The target was a polymerase beta nucleotidyltransferase domain-containing protein from a Bacillota bacterium, or possibly one domain of it.

Target sequence: MNIMDLIDKNKKNIIKVAKKYNIEKVKVSALTKKGKKFKDKDIKLLISFNGENTLYDLLSFKKEINDILKRNIDVSTIESIHPDLRKHINETIEIL

Starting nanobody (VHH) sequence: EVQLVESGGGLVQAGGSLRLSCVASGITVEDYWLAWYRQPPGNERDWVATIFSRYTNYADSVKGRFTVSRDNAKNTLYLQMNSLEPEDTATYYCWDLQNKIWGQGTLVTVSS

In silico complex, binder last:
């Protein structure tokens, strides 16, 4: 089962955890090198907190999500992505 | 070798509809992160819509009027465009986000 199927199957639980951590946006992103077929390891979650947050909040959210998905996907804030990649933010898929 | 070939563009009156097609080879539309972009005359390419798996996302200017879909058996991505406006006039491109490949585009002209 690929990572997008897992995310879709667990969408309600992902949203519940996001709300627990005061996360207002959850986006799915794939940033791959040219010429490569898309793989599960290329999937990231990009999130935005509603207000102040700590690194602990981010790591805790990441742990809970990966426990739900039985995977080890990367989670970053939208604000932390490299500026060159921000022009591709529209190519993401919104879950929340 | 990845190729994307758009078709279905043409001249349509405001309020009308068109369906654009993007036939893919070298990839499967089912497995790939794909998008539609458009380039109005004299302007940069603007994002229109993205599709991956069953998820879609749309630019605010087209929400409710445009729908992305695909036919996996024909390896084809579609853009259904309804309630067309003169501002929708552009060359429409299919975009493979993973391989970074553009199609050659299909021109849509919306007249008053």
């Amino acid at each position: 089962m690929n990572i997008m199927d897992l995310i879709d199957k667990n969408k309600k639980n992902i949203i519940k955890v996001a709300k627990k951590y005061n996360i207002e946006k959850v986006k799915v992103s794939a940033l791959t090198k040219k010429g490569k077929k898309f793989k599960d390891k290329d999937i990231k979650l990009l999130i935005s907190f509603n207000g102040e947050n700590t690194l602990y909040d981010l790591l805790s959210f990441k742990k809970e999500i990966n426990d739900i998905l039985k995977r080890n996907i990367d989670v970053s804030t939208i604000e932390s992505i490299h500026p060159d990649l921000r022009k591709h933010i529209n190519e993401t898929i919104e879950i929340l | 070798e990845v190729q994307l070939v758009e078709s279905g563009g043409g001249l349509v009156q405001a309020g009308g509809s068109l369906r654009l097609s993007c036939v893919a080879s070298g990839i499967t539309v089912e497995d790939y992160w794909l998008a539609w972009y458009r380039q109005p005359p004299g302007n940069e390419r603007d994002w229109v819509a993205t599709i991956f798996s069953r998820y879609t996302n749309y630019a605010d200017s087209v929400k409710g009027r445009f729908t992305v879909s695909r036919d996996n058996a024909k390896n084809t991505l579609y853009l259904q465009m309804n309630s067309l406006e003169p501002e929708d006039t552009a060359t429409y491109y299919c975009w493979d986000l993973q391989n970074k490949i553009w199609g050659q585009g299909t021109l849509v002209t919306v007249s008053s």

The target site comprised a helix bearing Met4, Asp5 and Asp8, a lysine-rich segment from Val28 to Phe38, Ile43, and the stretch from Lys87 to Glu94. Numbering runs sequentially along each chain rather than by an antibody scheme. All structures and binding effects described here were computed, not measured. Each variant carried binder substitutions made in the incumbent, the best design so far, and was compared with it. The first incumbent, the starting nanobody, had no reliably modelled position on the target.

D31N/T50S/S53I reduced predicted binding. It removed a charge from CDR1 and, in CDR2, trimmed one side chain and made another hydrophobic. Neither design could be placed with confidence, so contacts offered no explanation.

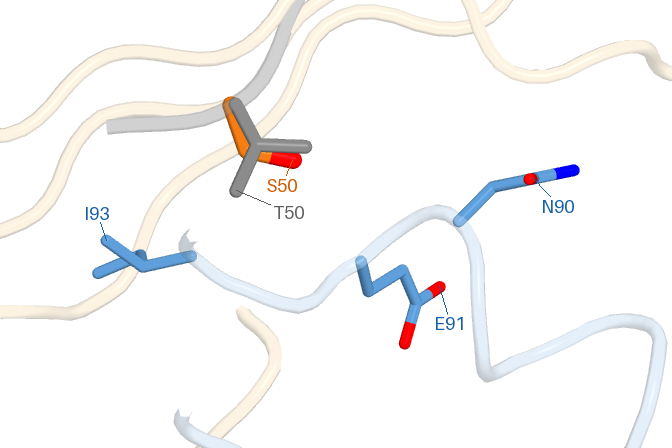
T50S with target Asn90, Glu91 and Ile93, coloured as in all close-ups: old side chain gray, new one orange, target residues blue. In every panel, a dashed line is a polar contact in that particular model; the text goes by what most predictions agree on, which may be fewer bonds.

Computed binding went down with T50Q/N57L. These CDR2 substitutions lengthened one polar side chain and exchanged an amide for a hydrocarbon, but the binding geometry stayed uncertain, as did the cause of the decline.

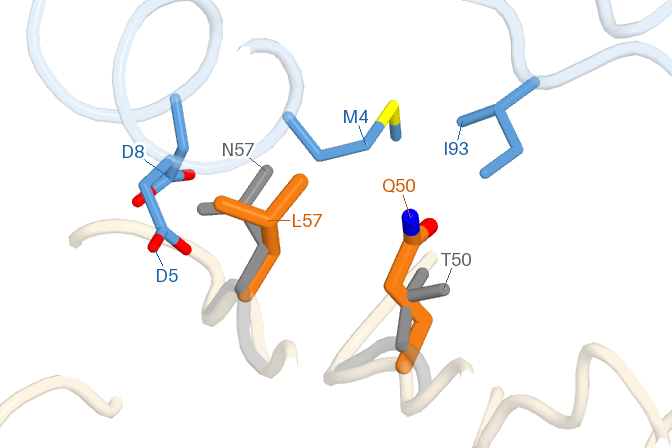
T50Q/N57L with target Met4, Asp5, Asp8 and Ile93, the old binder laid onto the new pose.

F52Y/N57S/L97K improved predicted binding and became the incumbent. A defined interface now appeared. In CDR2, Tyr52 rested against target Met4 and Ile93, and Ser57 hydrogen-bonded to the backbone of target Thr92 and Glu94. In CDR3, Lys97 lay against target Ala30 and Phe38, hydrogen-bonded to the Ala30 backbone and formed a salt bridge with target Glu91. Lysine plausibly suited this spot because it combines a hydrocarbon stem with a charged tip that leucine lacks, although no substitution could be credited alone.

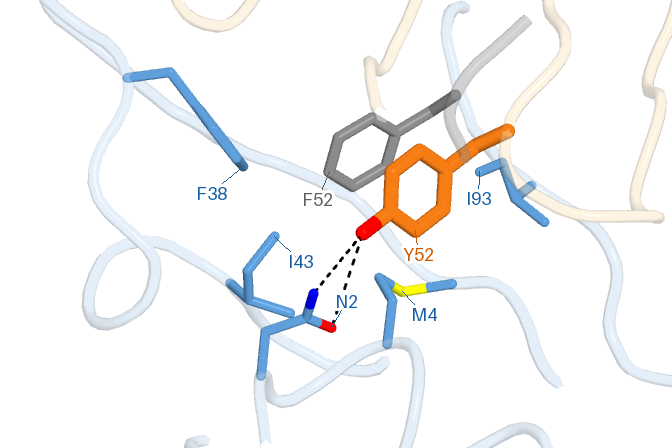
F52Y with target Met4, Phe38, Ile43 and Ile93.

The modelled interface deteriorated with R54S/K97Q/K100E, and the binder lost its defined placement. In the incumbent, binder Arg54 and Lys97 had paired with target Asp8 and Glu91, respectively, while Lys100 touched target Thr32. Neutral serine and glutamine cannot form those salt bridges, a likely reason for the loss.

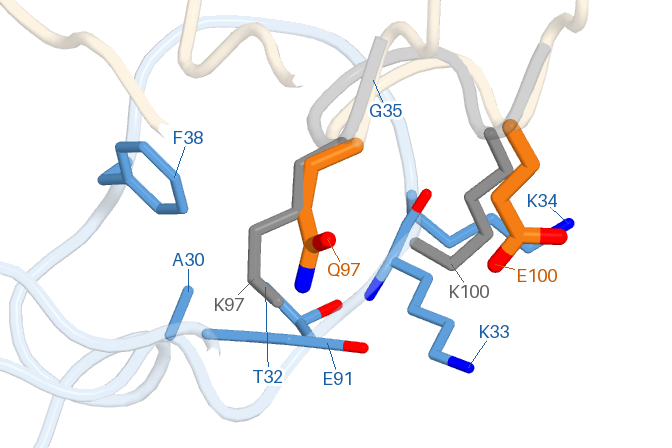
K97Q/K100E with target Ala30, Thr32, Phe38 and Glu91.

With Y55F/Q98N, computed binding went up, and both substitutions were carried forward. Tyr55 in CDR2 had hydrogen-bonded to target Asp8 and contacted target Lys11 and Ile93. Phe55 gave up that bond but settled among target Met4, Ile7, Asp8, Ile93 and Ile95, largely apolar surroundings that may suit a ring without a hydroxyl. In CDR3, the shorter Asn98 kept its predecessor's contact with target Phe38 and added hydrogen bonds to the target backbone at Gly35 and Lys36. Elsewhere, binder Asp31 and Tyr32 engaged target Lys37, while Glu44 lost its salt bridge to target Lys87 and Lys97 its hydrogen bond to target Ala30.

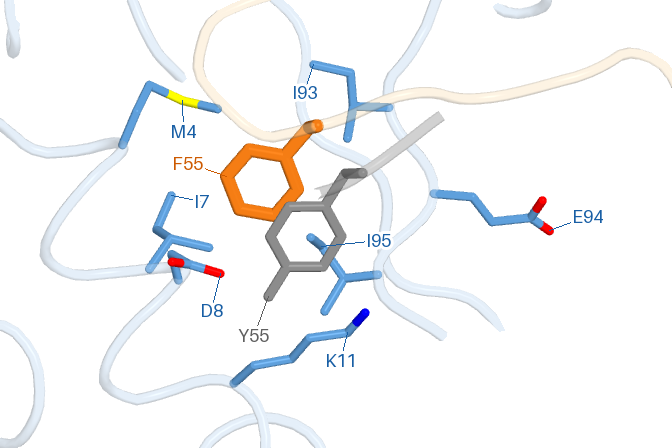
Y55F with target Met4, Ile7, Asp8, Ile93 and Ile95.

F55I/S57Y greatly reduced predicted binding and left no dependable model of the complex. Isoleucine removed the ring that had covered the apolar patch around target Met4, and tyrosine was perhaps too bulky where serine had bonded to the backbone of target Thr92.

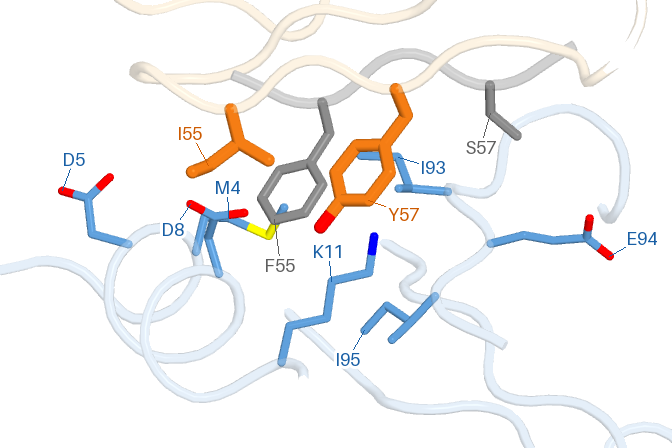
F55I/S57Y with target Met4, Asp8, Ile93 and Glu94.

T50K/R54H/S57Y sent computed binding sharply down, with no settled orientation. Binder Thr50 had only grazed target Glu91 and Ile93, so it had little contact to lose. However, mostly neutral histidine would poorly replace Arg54 opposite target Asp8, and the larger side chains at 50 and 57 may have crowded the interface.

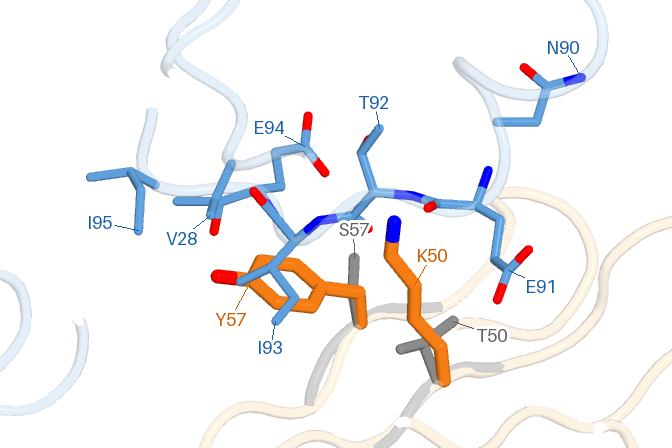
S57Y/T50K with target Glu91, Thr92, Ile93 and Glu94, the variant laid onto the earlier design's pose.

For S57I/N99S, predicted binding was greatly reduced and the geometry became uncertain. Both original binder residues had hydrogen-bonded to the target backbone, Ser57 at Thr92 and Asn99 at Gly35. Isoleucine has no polar side-chain group, and serine at 99 may have been too short.

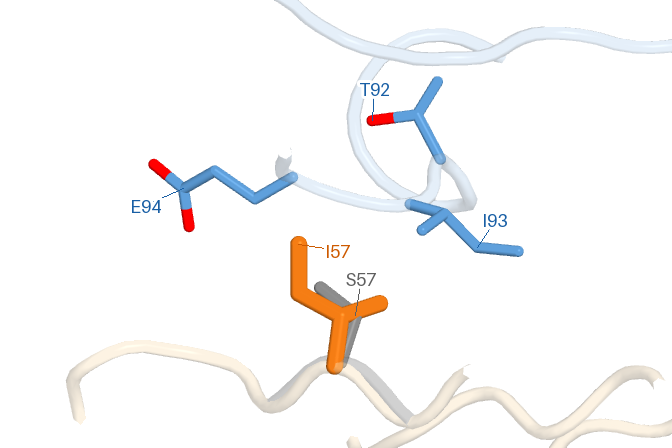
S57I with target Thr92, Ile93 and Glu94, the variant laid onto the earlier design's pose.

The modelled interface deteriorated severely with D31N/Y32R/N98K/N99S. Binder Asp31 and Tyr32 had held target Lys37, while Asn98 and Asn99 bonded to the backbone of the same target loop. Removing an acid and adding positive charges beside this lysine-rich loop probably caused repulsion, though no trustworthy structure showed it.

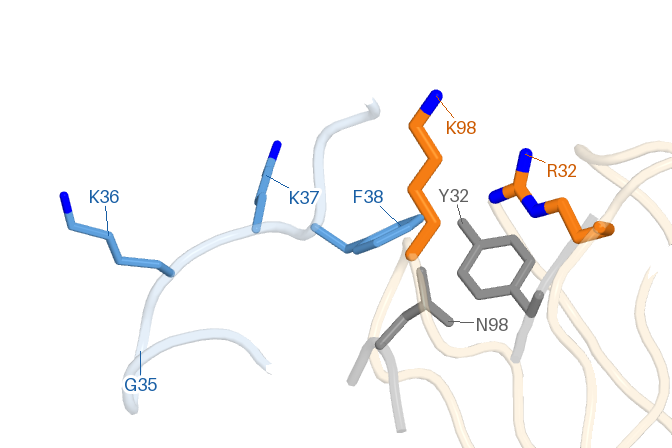
N98K/Y32R with target Gly35, Lys36, Lys37 and Phe38.

The modelled interface improved with T28D/L34M/S53I/K100E, which became the incumbent. Binder Lys100 had only brushed target Thr32, whereas Glu100, a good hydrogen-bond acceptor, lay against it and bonded to it. The new Asp28, Met34 and Ile53 made no persistent target contact. Binder Trp33 gained contact with target Val28 and a bond to the backbone of target Glu91, and Thr50 now rested against that glutamate. In exchange, Tyr52 lost target Ile93, and Phe55 lost target Ile7 and Ile95. Glu100 offered the most direct explanation, but it was not isolated, and it had earlier accompanied a decline alongside R54S/K97Q.

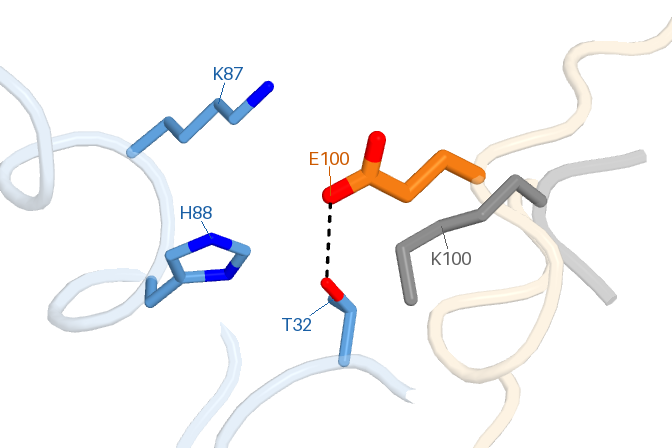
K100E with target Thr32, Lys87 and His88.

Y52F/S57T/N98S greatly reduced predicted binding, leaving the binder without a clear placement. Tyr52 had contacted target Met4 and Phe38, Ser57 had bonded to the target backbone at Glu94, and Asn98 had done so at Lys34 and Lys36. That a lost hydroxyl, an added methyl and a shortened side chain together cost so much suggested a close fit at one or more of these positions.

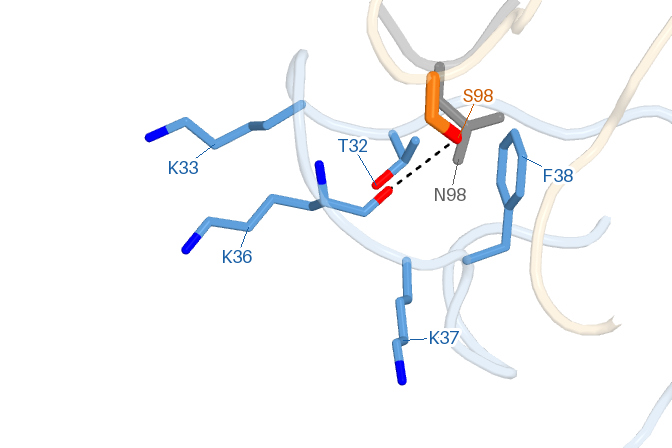
N98S with target Lys33, Lys36, Lys37 and Phe38.

Computed binding fell steeply with S57T/W95Y/N98D, and no reliable complex emerged. In CDR3, Trp95 had lain against target Glu91, which tyrosine's smaller ring might cover less well. Aspartate at 98 could complement the target's lysines, but it lacks asparagine's side-chain hydrogen-bond donor. Threonine again added a branch beside target Ile93.

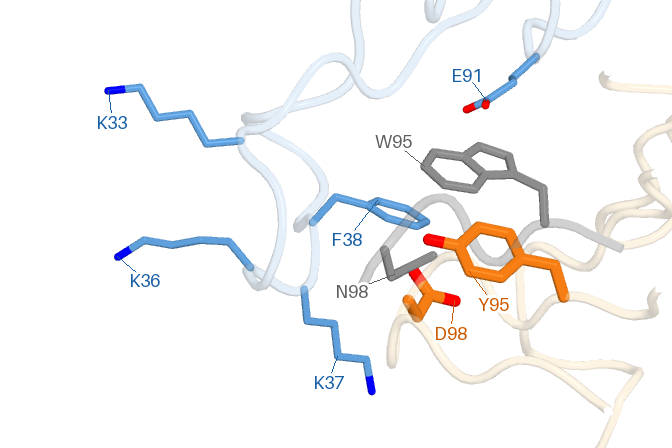
N98D/W95Y with target Lys36, Lys37, Phe38 and Glu91.

With D31K/Y52I/S57R, the modelled interface deteriorated markedly and the binder shifted. Charge reversal at binder position 31 exchanged a salt bridge with target Lys37 for one with target Asp5. Ile52 kept target Met4 but traded Phe38 for Ile93. Arg57 bonded to the target backbone at Asn90 and Thr92 and paired with target Glu94, yet approached the like charge of target Lys27. Meanwhile, binder Tyr32 lost target Lys37, and Trp33 lost target Ser29 and its bond to target Glu91. The new contacts apparently did not compensate for the displacement.

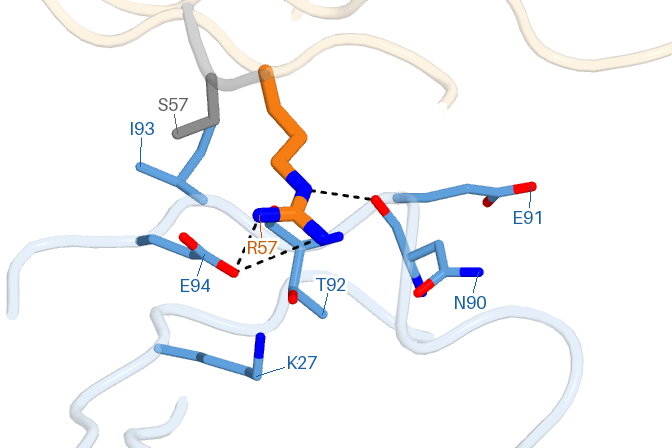
S57R with target Lys27, Asn90, Thr92, Ile93 and Glu94.

R54S/F55Y/S57N/N98S lowered computed binding greatly, and the orientation became indeterminate. It restored the starting residues at 55 and 57, shortened Asn98, and removed the arginine that bridged target Asp5 and Asp8. Weakened contact with several parts of the site at once was a plausible cause.

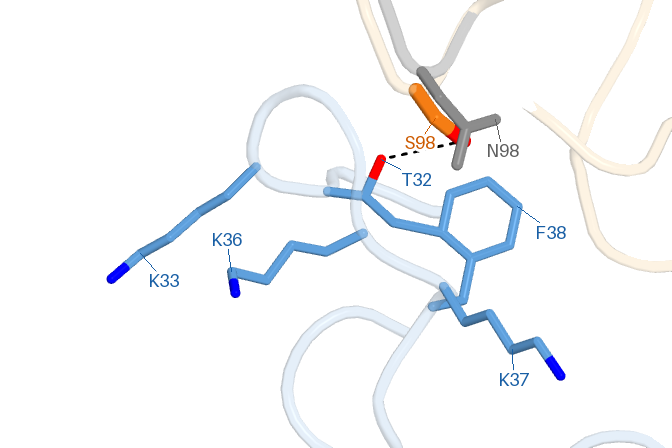
N98S with target Thr32, Lys33, Lys36 and Phe38.

Predicted binding dropped sharply with T50Q/F55D/S57K, which could not be positioned reliably. Binder Thr50, Phe55 and Ser57 had all touched target Ile93. Aspartate at 55 replaced an apolar ring with a charge likely to repel target Asp8, while the longer glutamine and lysine may have fitted poorly.

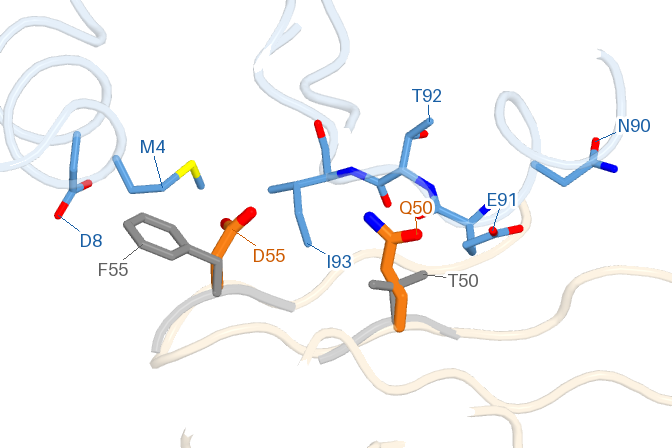
F55D/T50Q with target Met4, Asp8, Glu91 and Ile93, the variant laid onto the earlier design's pose.

Y32R/S57V greatly reduced predicted binding and gave no well-defined complex. Arginine brought positive charge where tyrosine had rested on target Lys37. Valine, though small, is branched and has no hydroxyl to offer the backbone of target Glu94. Either change could have been responsible.

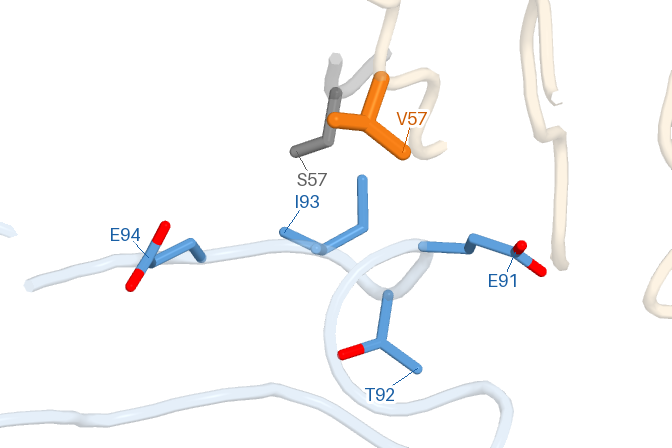
S57V with target Glu91, Thr92, Ile93 and Glu94.

Computed binding went far down with Y52F/I53S/K97L/N98D, which returned positions 52, 53 and 97 to their starting residues. Its placement, like that of the starting design, was uncertain. Ile53 had no lasting contact to lose, but leucine could not reproduce the salt bridge from Lys97 to target Glu91. Altering Tyr52 and Asn98, both against target Phe38, may have added to the cost.

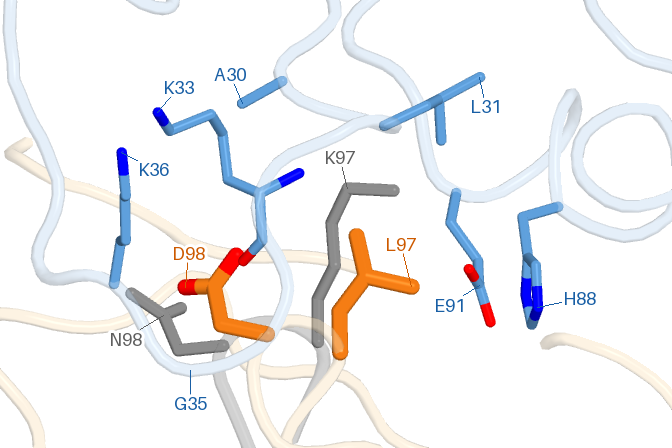
K97L/N98D with target Ala30, Gly35, Lys36 and Glu91.

F55M/E100Q reduced predicted binding. Flexible Met55 kept the ring's partners and also reached target Ile7 and Ile95, while Gln100 touched target Thr32 without hydrogen-bonding to it. Binder Thr50 and Asn98 gained bonds to the target backbone, but Tyr37 and Thr50 lost packing against target Glu91, and Arg54 lost its salt bridge to target Asp8. These losses may have outweighed the broader apolar contact.

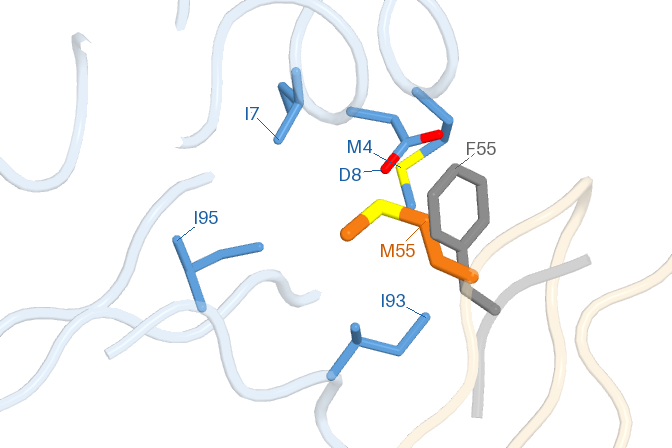
F55M with target Met4, Ile7, Asp8, Ile93 and Ile95.

With D31S/Y32R, the modelled interface deteriorated greatly. Neither new CDR1 residue held a steady target contact, so both the salt bridge and the ring contact with target Lys37 disappeared. Binder Trp33 also lost target Thr92, and Asn98 its backbone bond to target Lys34. Binder Asp60 no longer sat near the like-charged target Glu94, but this relief apparently mattered less than the loosened hold on the loop.

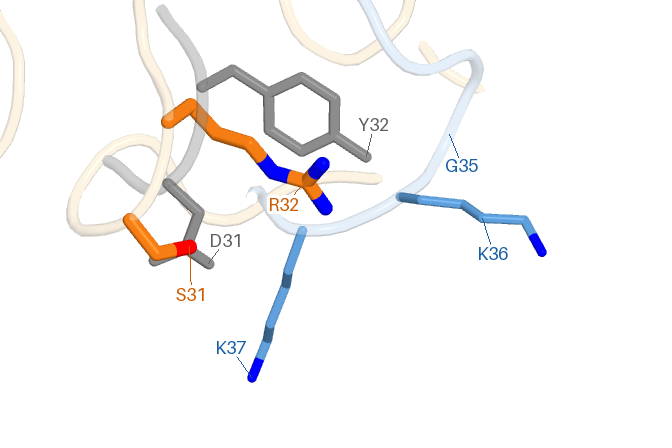
Y32R/D31S with target Gly35, Lys36 and Lys37.

The best design overall was therefore the incumbent carrying T28D/L34M/F52Y/S53I/Y55F/N57S/L97K/Q98N/K100E. Its predicted binding was greatly improved over the start, although its interface was modelled with only moderate confidence.

Final sequence: EVQLVESGGGLVQAGGSLRLSCVASGIDVEDYWMAWYRQPPGNERDWVATIYIRFTSYADSVKGRFTVSRDNAKNTLYLQMNSLEPEDTATYYCWDKNNEIWGQGTLVTVSS

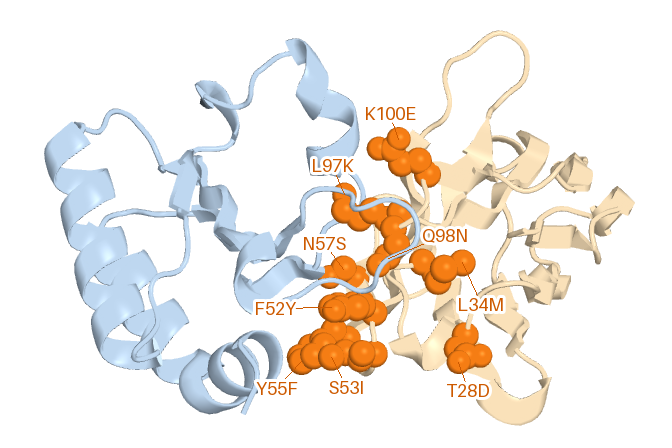
The whole final complex, with the target pale blue, the binder pale orange and side chains that differ from the start as orange spheres.

The predictions favored a binder that matched charge locally: Lys97 against target Glu91, Arg54 against target Asp5 and Asp8, and Asp31, supported by Tyr32, against target Lys37. They favored aromatic cover of target Met4, Phe38 and Ile93, shared among binder Trp33, Tyr52 and Phe55. Hydrogen bonds completed the fit, with a small, unbranched Ser57 at the target strand and Asn98, Asn99 and Glu100 along the target loop from Thr32 to Lys36. Binder Tyr37, Trp47, Thr50 and Trp95 surrounded target Glu91, and framework Lys63 paired with target Glu94. The predictions disfavored enlarging Ser57, replacing Asn98, removing the salt-bridging residues at 31, 54 or 97, placing an acid at 55, or adding positive charge at 31, 32 or 98. Because substitutions always came in groups, and Trp33 and these framework contacts were never varied, each single-position preference remained an inference.